# Fitting a nanobody to a bacterial polyketide cyclase

This site on a bacterial polyketide cyclase posed a mixed chemical problem. Aromatic and aliphatic side chains from a helix and nearby strands offered a greasy surface, but aspartates and arginines lay around it. A binder had to cover the hydrocarbon while accommodating the charges.

Target sequence: MSIKVAITVKDSLEHVWECWTQPDHIKEWYHAADTWYVPSAESDFKEGGAFKTRMAAMDKSGAFDFAGTFTSIVKHERIAFTLDDGRKVLVKFEEDEDGINITEEFDAAPGQAPDAQQMGWQLILRSFKSYVEN

Starting nanobody: QVQLQESGGGLVQPGGSLRLSCAASGSISPGAMEGWYRQAPGKQREQVATIIDGRDIEYADSVKGRFTISRDNAKNTVYLQMNSLKPEDTAVYYCNALTLGENMGFKFSWGQGTQVTVSS

All structures and binding effects here were computed, not measured. Numbering runs sequentially along each chain rather than following an antibody scheme. Each step mutated the working design, the best so far, and was compared with it.

## CDR3 and the hydrophobic surface

In step 1, the modeled complex suggested that I52P/D53I/F106M greatly loosened binding. The binder's Phe106 had rested against target Ala32, Gly120, Trp121 and Ile124, while Asp53 in CDR2 hydrogen-bonded to the backbone of target Asp34. The variant had no reliable pose, so the loss could not be traced.

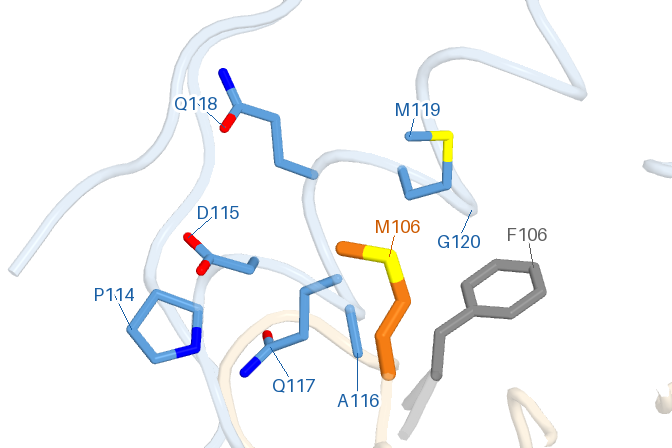
F106M near target Ala116, Gln117 and Gly120, with the variant laid onto the earlier pose; old side chains are gray, new ones orange and target residues blue. In every panel, a dashed line is a polar contact in that particular model; a bond that most other predictions lack is treated as absent in the text.

Step 2, L98F/L100F, was predicted to bind much more weakly. In CDR3, Leu98 had covered target Ala116 and Met119, and Leu100 had met target Trp36, Met55 and Phe64. Rigid rings may have crowded these spots, though the model could not place the variant with confidence.

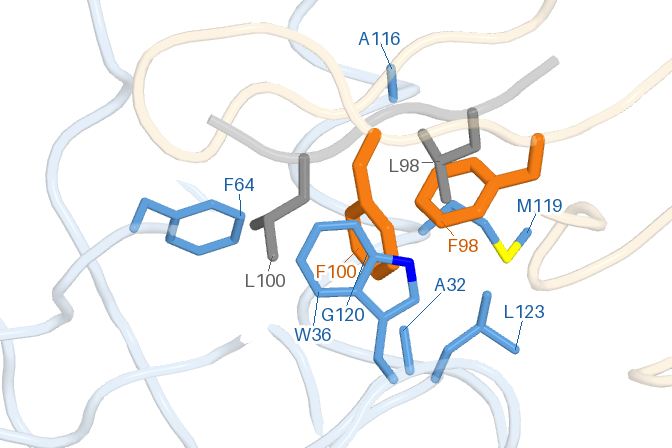
L98F/L100F with target Trp36, Phe64, Ala116 and Met119.

With L98W/E102K/K107S in step 3, predicted affinity fell sharply. The binder's Glu102 had sat near target Asp65, so lysine might have relieved repulsion. But position 98 also grew much bulkier, and no dependable pose emerged to separate the effects.

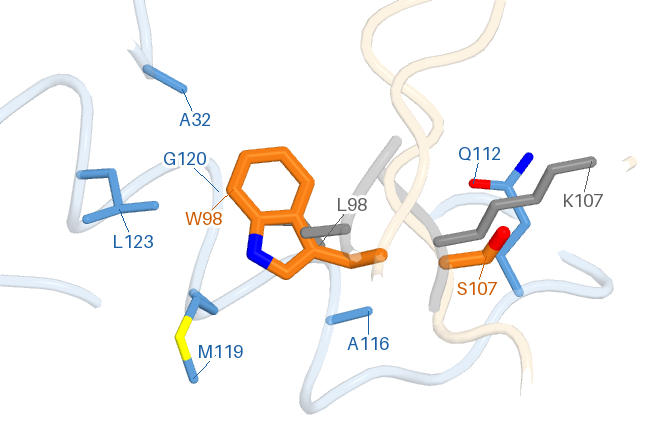
L98W and K107S with target Gln112, Ala116 and Met119.

For S29H/M104V/F106I in step 4, computed binding deteriorated badly. The binder's Met104 had filled a pocket lined by target Tyr30, Met55, Phe66, Trp121 and Ile124. Valine plausibly lacked the reach, although the pose was again uncertain.

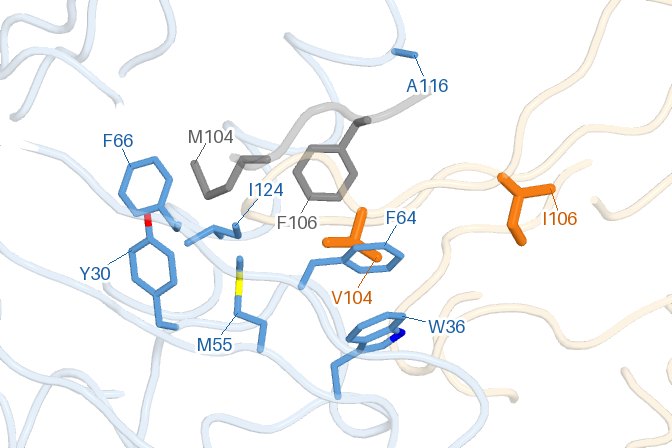
M104V and F106I near target Tyr30, Phe66 and Ile124, with the variant laid onto the earlier pose.

In step 5, modeling suggested that L100P/F106M loosened binding severely. It replaced two well-packed CDR3 side chains, and proline also restricts the backbone. With no trustworthy pose, the cause stayed open.

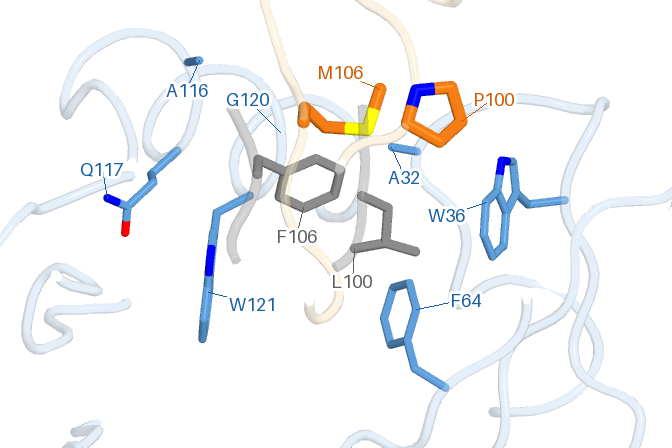
L100P/F106M with target Trp36, Phe64, Gly120 and Trp121.

## The edges of the site

Step 6, E58W/G105Q/F108V, was expected to bind more weakly. The binder's Trp58 and Gln105 found new contacts with target Arg126 and Ala109, respectively, while position 108 traded target Asp115 for Met119. However, CDR1 packing and the Asp53 hydrogen bond disappeared, perhaps outweighing those gains.

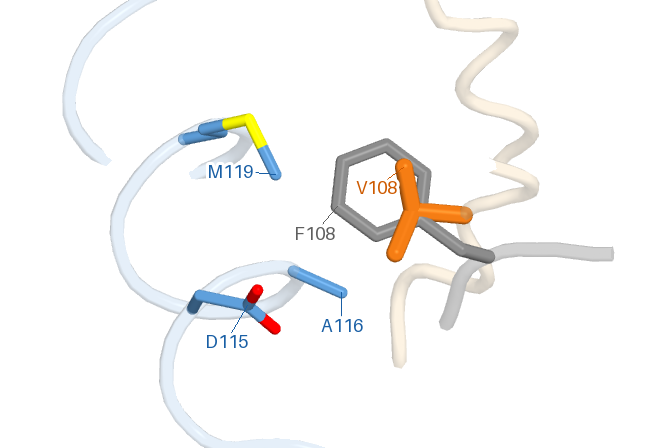
F108V with target Asp115, Ala116 and Met119.

Predicted affinity went down for L100F/N103W in step 7. The binder's Phe100 kept leucine's partners, but Trp103 only grazed target Phe64, whereas Asn103 had hydrogen-bonded with target Asp65, Ala67 and Arg87. Those bonds may have positioned the loop, since neighboring Met104 also lost target Tyr30 and Ile124. The starting nanobody remained the working design.

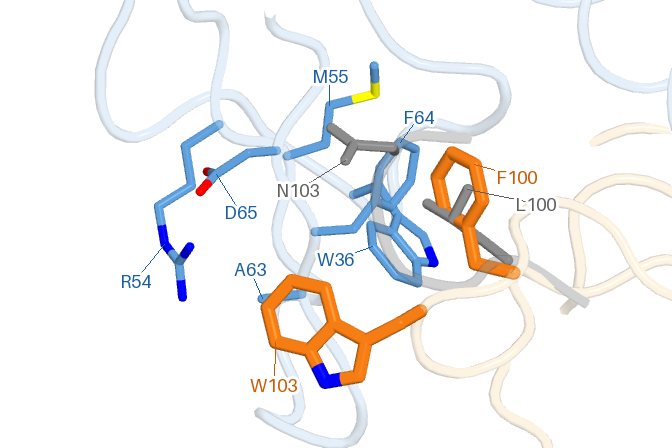
L100F/N103W near target Trp36, Phe64 and Asp65, with the old binder laid onto the new pose.

## The Trp121 pocket and CDR1

For A32V/M104L/K107R in step 8, modeled binding improved. The binder's Leu104 kept methionine's pocket contacts and backbone hydrogen bond to target Trp121, with a less flexible side chain that may have cost less to immobilize. Val32 extended its packing to target Ala33, and Arg107 settled against target Gln112, which lysine had only brushed.

In CDR1, Ser29 also gained contacts with target Trp36 and Ser61, and Pro30 with target Asp59. No single mutation could be credited, and all three entered the working design.

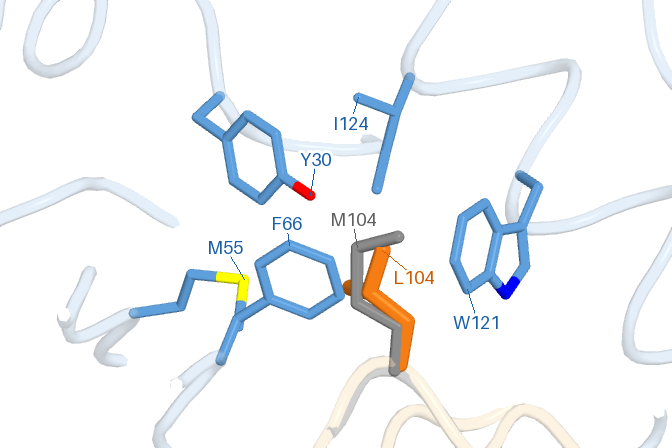
M104L with target Tyr30, Met55, Phe66, Trp121 and Ile124.

In step 9, the model indicated that G31Y/L98M/E102D loosened binding. The binder's Met98 kept leucine's partners, and Tyr31 found little to touch. The shorter Asp102 lost glutamate's packing on target Phe64 yet stayed near the like charge of target Asp65, which seemed a poor trade.

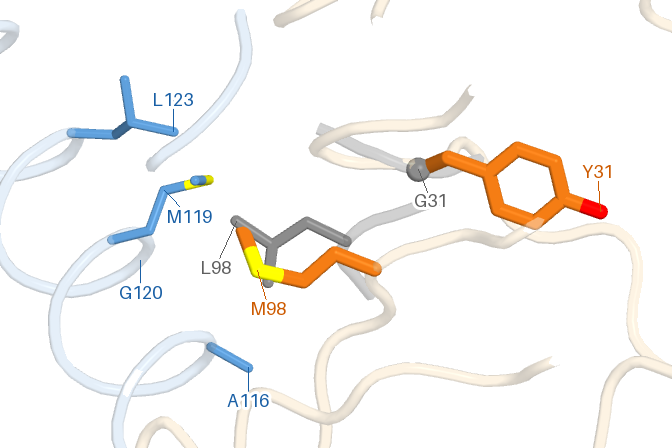
G31Y and L98M with target Ala116, Met119 and Leu123.

Step 10, M33Y/L104P, was predicted to bind far more weakly. The binder's Tyr33 still met target Met119, but Pro104 left the pocket for target Phe64, and the hydrogen bond to Trp121 vanished. An emptied pocket was a likely cause, though CDR1 lost contacts too.

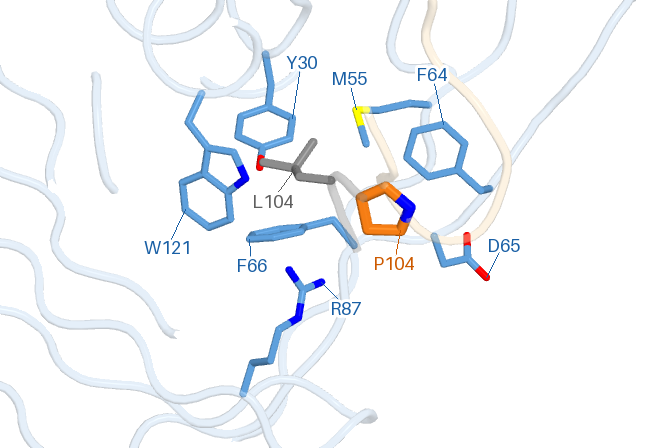
L104P with target Met55, Phe64, Phe66 and Trp121.

## The Asp34 loop and the Phe64 strand

Computed affinity dropped steeply for D53L/E102D/F106M in step 11. The binder's Leu53 removed a negative charge beside target Asp34 and made a backbone hydrogen bond to it. However, Asp102 again missed target Phe64, and Met106 shifted toward target Gln112 and Ala116, leaving Trp121 and Ile124. Every variant with Met106 had fared badly, suggesting that a ring mattered there, though this mutation was never tested alone.

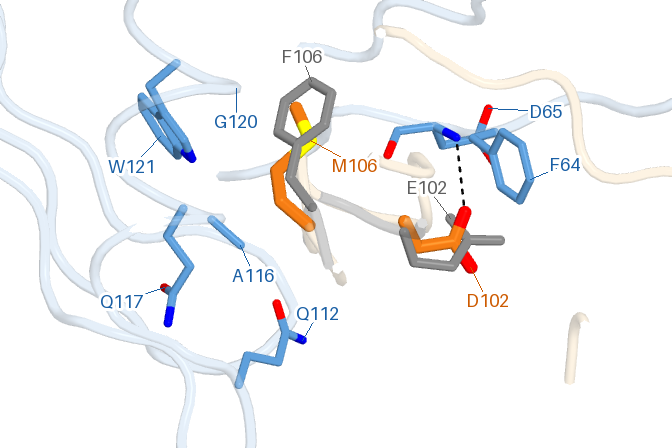
E102D and F106M with target Phe64, Asp65, Ala116 and Trp121.

For D53Q/G101L in step 12, predicted binding improved. The binder's Gln53 lay against target Thr35 and made a backbone hydrogen bond with Asp34, without aspartate's repulsion. A neutral, polar side chain plausibly suited this loop, though isoleucine and leucine had been tried only alongside F106M.

Leu101 only skimmed target Phe64 and Gln112 but might have reshaped CDR3, as Phe106 gained target Ala116 and a backbone hydrogen bond to Gln112 while releasing Ile124. Both mutations were carried into the working design.

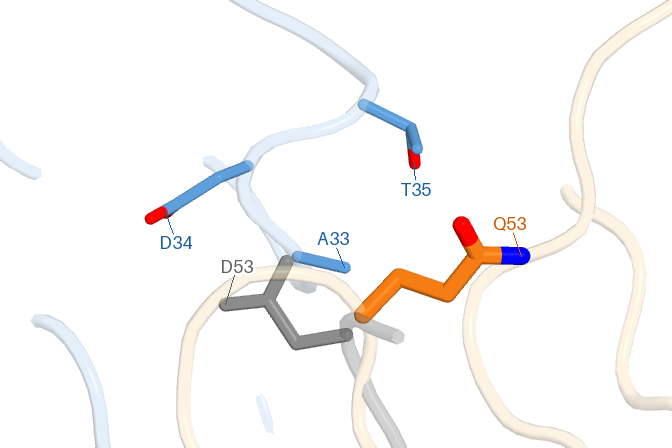
D53Q with target Ala33, Asp34 and Thr35.

In step 13, the modeled complex suggested that L100A/L101P loosened binding. The binder's Ala100 retained target Trp36 but no longer reached Phe64, and Phe106 lost its hydrogen bond to target Gln112. Either the smaller side chain or proline's backbone constraint could have been responsible.

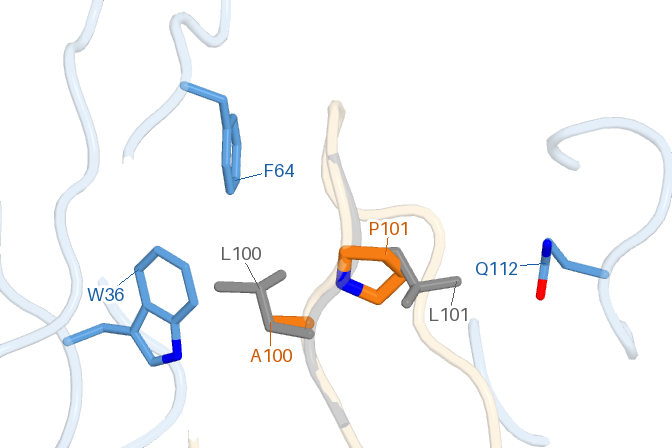
L100A/L101P with target Trp36, Phe64 and Gln112.

## The helix face and its surroundings

Step 14, F106W/F108L, was predicted to bind about as well as the working design. The binder's Trp106 stayed against target Ala116, Gln117 and Gly120, exchanging Ala32 and Trp121 for Ile124. Glycine's lack of a side chain may have left room for either ring. Leu108 made only faint contact with target Ala116, and the pair was not kept.

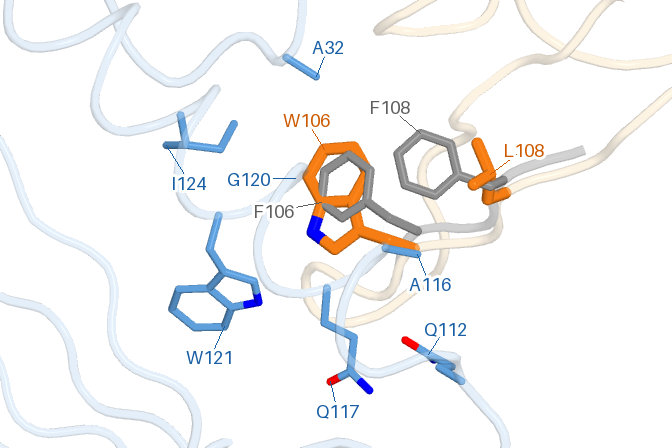
F106W/F108L with target Ala116, Gln117, Gly120 and Ile124.

Predicted affinity stayed roughly the same for D56N/F108L in step 15. The binder's Asn56 gave up aspartate's salt bridge with target Arg126, and Leu108 covered target Ala116 and Met119 but not Asp115. Neither the salt bridge nor the ring at 108 appeared essential, and the working design stood.

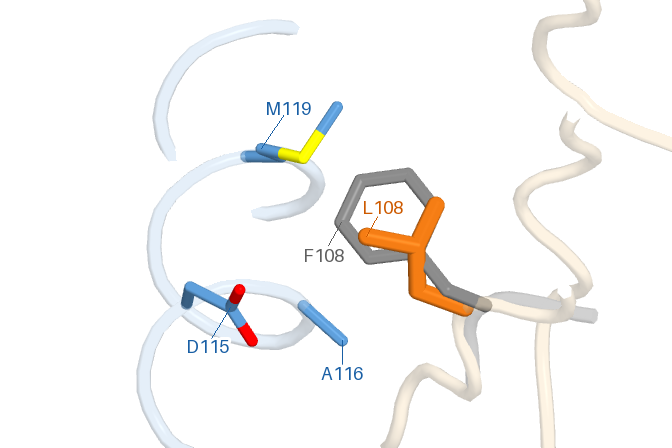
F108L with target Asp115, Ala116 and Met119.

For S29I/L104G in step 16, computed binding deteriorated. The binder's Ile29 added contacts with target Thr35 and Asp59, but Gly104 vacated the pocket and lost the hydrogen bond to target Trp121. Extra packing at the rim apparently could not replace a buried side chain.

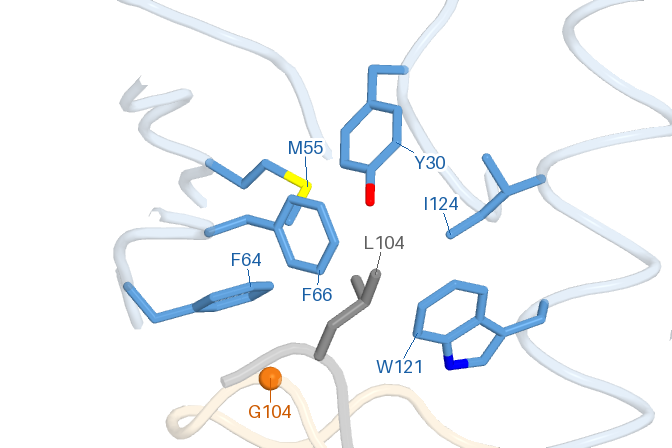
L104G with target Tyr30, Met55, Phe66, Trp121 and Ile124.

## The whole interface

The best design came from step 12 and carried A32V/D53Q/G101L/M104L/K107R. It had a confidently modeled interface and was predicted to bind far better than the start.

Final nanobody: QVQLQESGGGLVQPGGSLRLSCAASGSISPGVMEGWYRQAPGKQREQVATIIQGRDIEYADSVKGRFTISRDNAKNTVYLQMNSLKPEDTAVYYCNALTLLENLGFRFSWGQGTQVTVSS

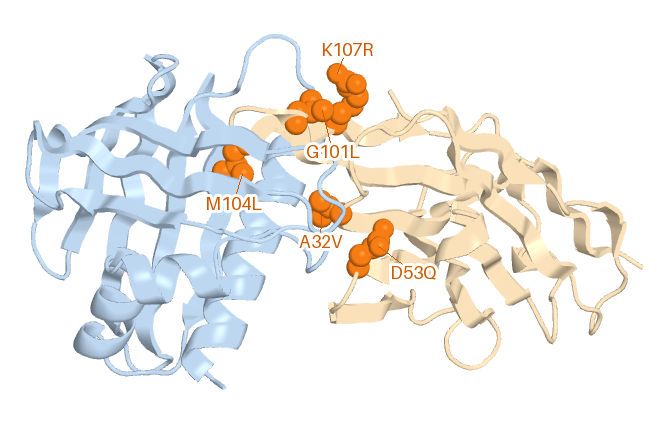
The final complex, with the target pale blue, the binder pale orange and side chains differing from the start as orange spheres.

The predictions favored a CDR3 anchored by leucine or methionine at 104, long enough to fill the target's Trp121 pocket. Around it, they favored an aromatic ring at 106 over target Gly120, leucines at 98 and 100 against target Met119 and Trp36, and Asn103 hydrogen-bonding to target Arg87. Binder position 108 accepted phenylalanine or leucine. At the rim, the favored combination had valine at 32 and neutral, polar glutamine at 53 beside target Asp34.

The predictions disfavored variants with short side chains at 104, methionine at 106, aspartate at 102, bulky rings at 98, 100 or 103, or prolines in CDR3. Because mutations always came in groups, these preferences remained inferences.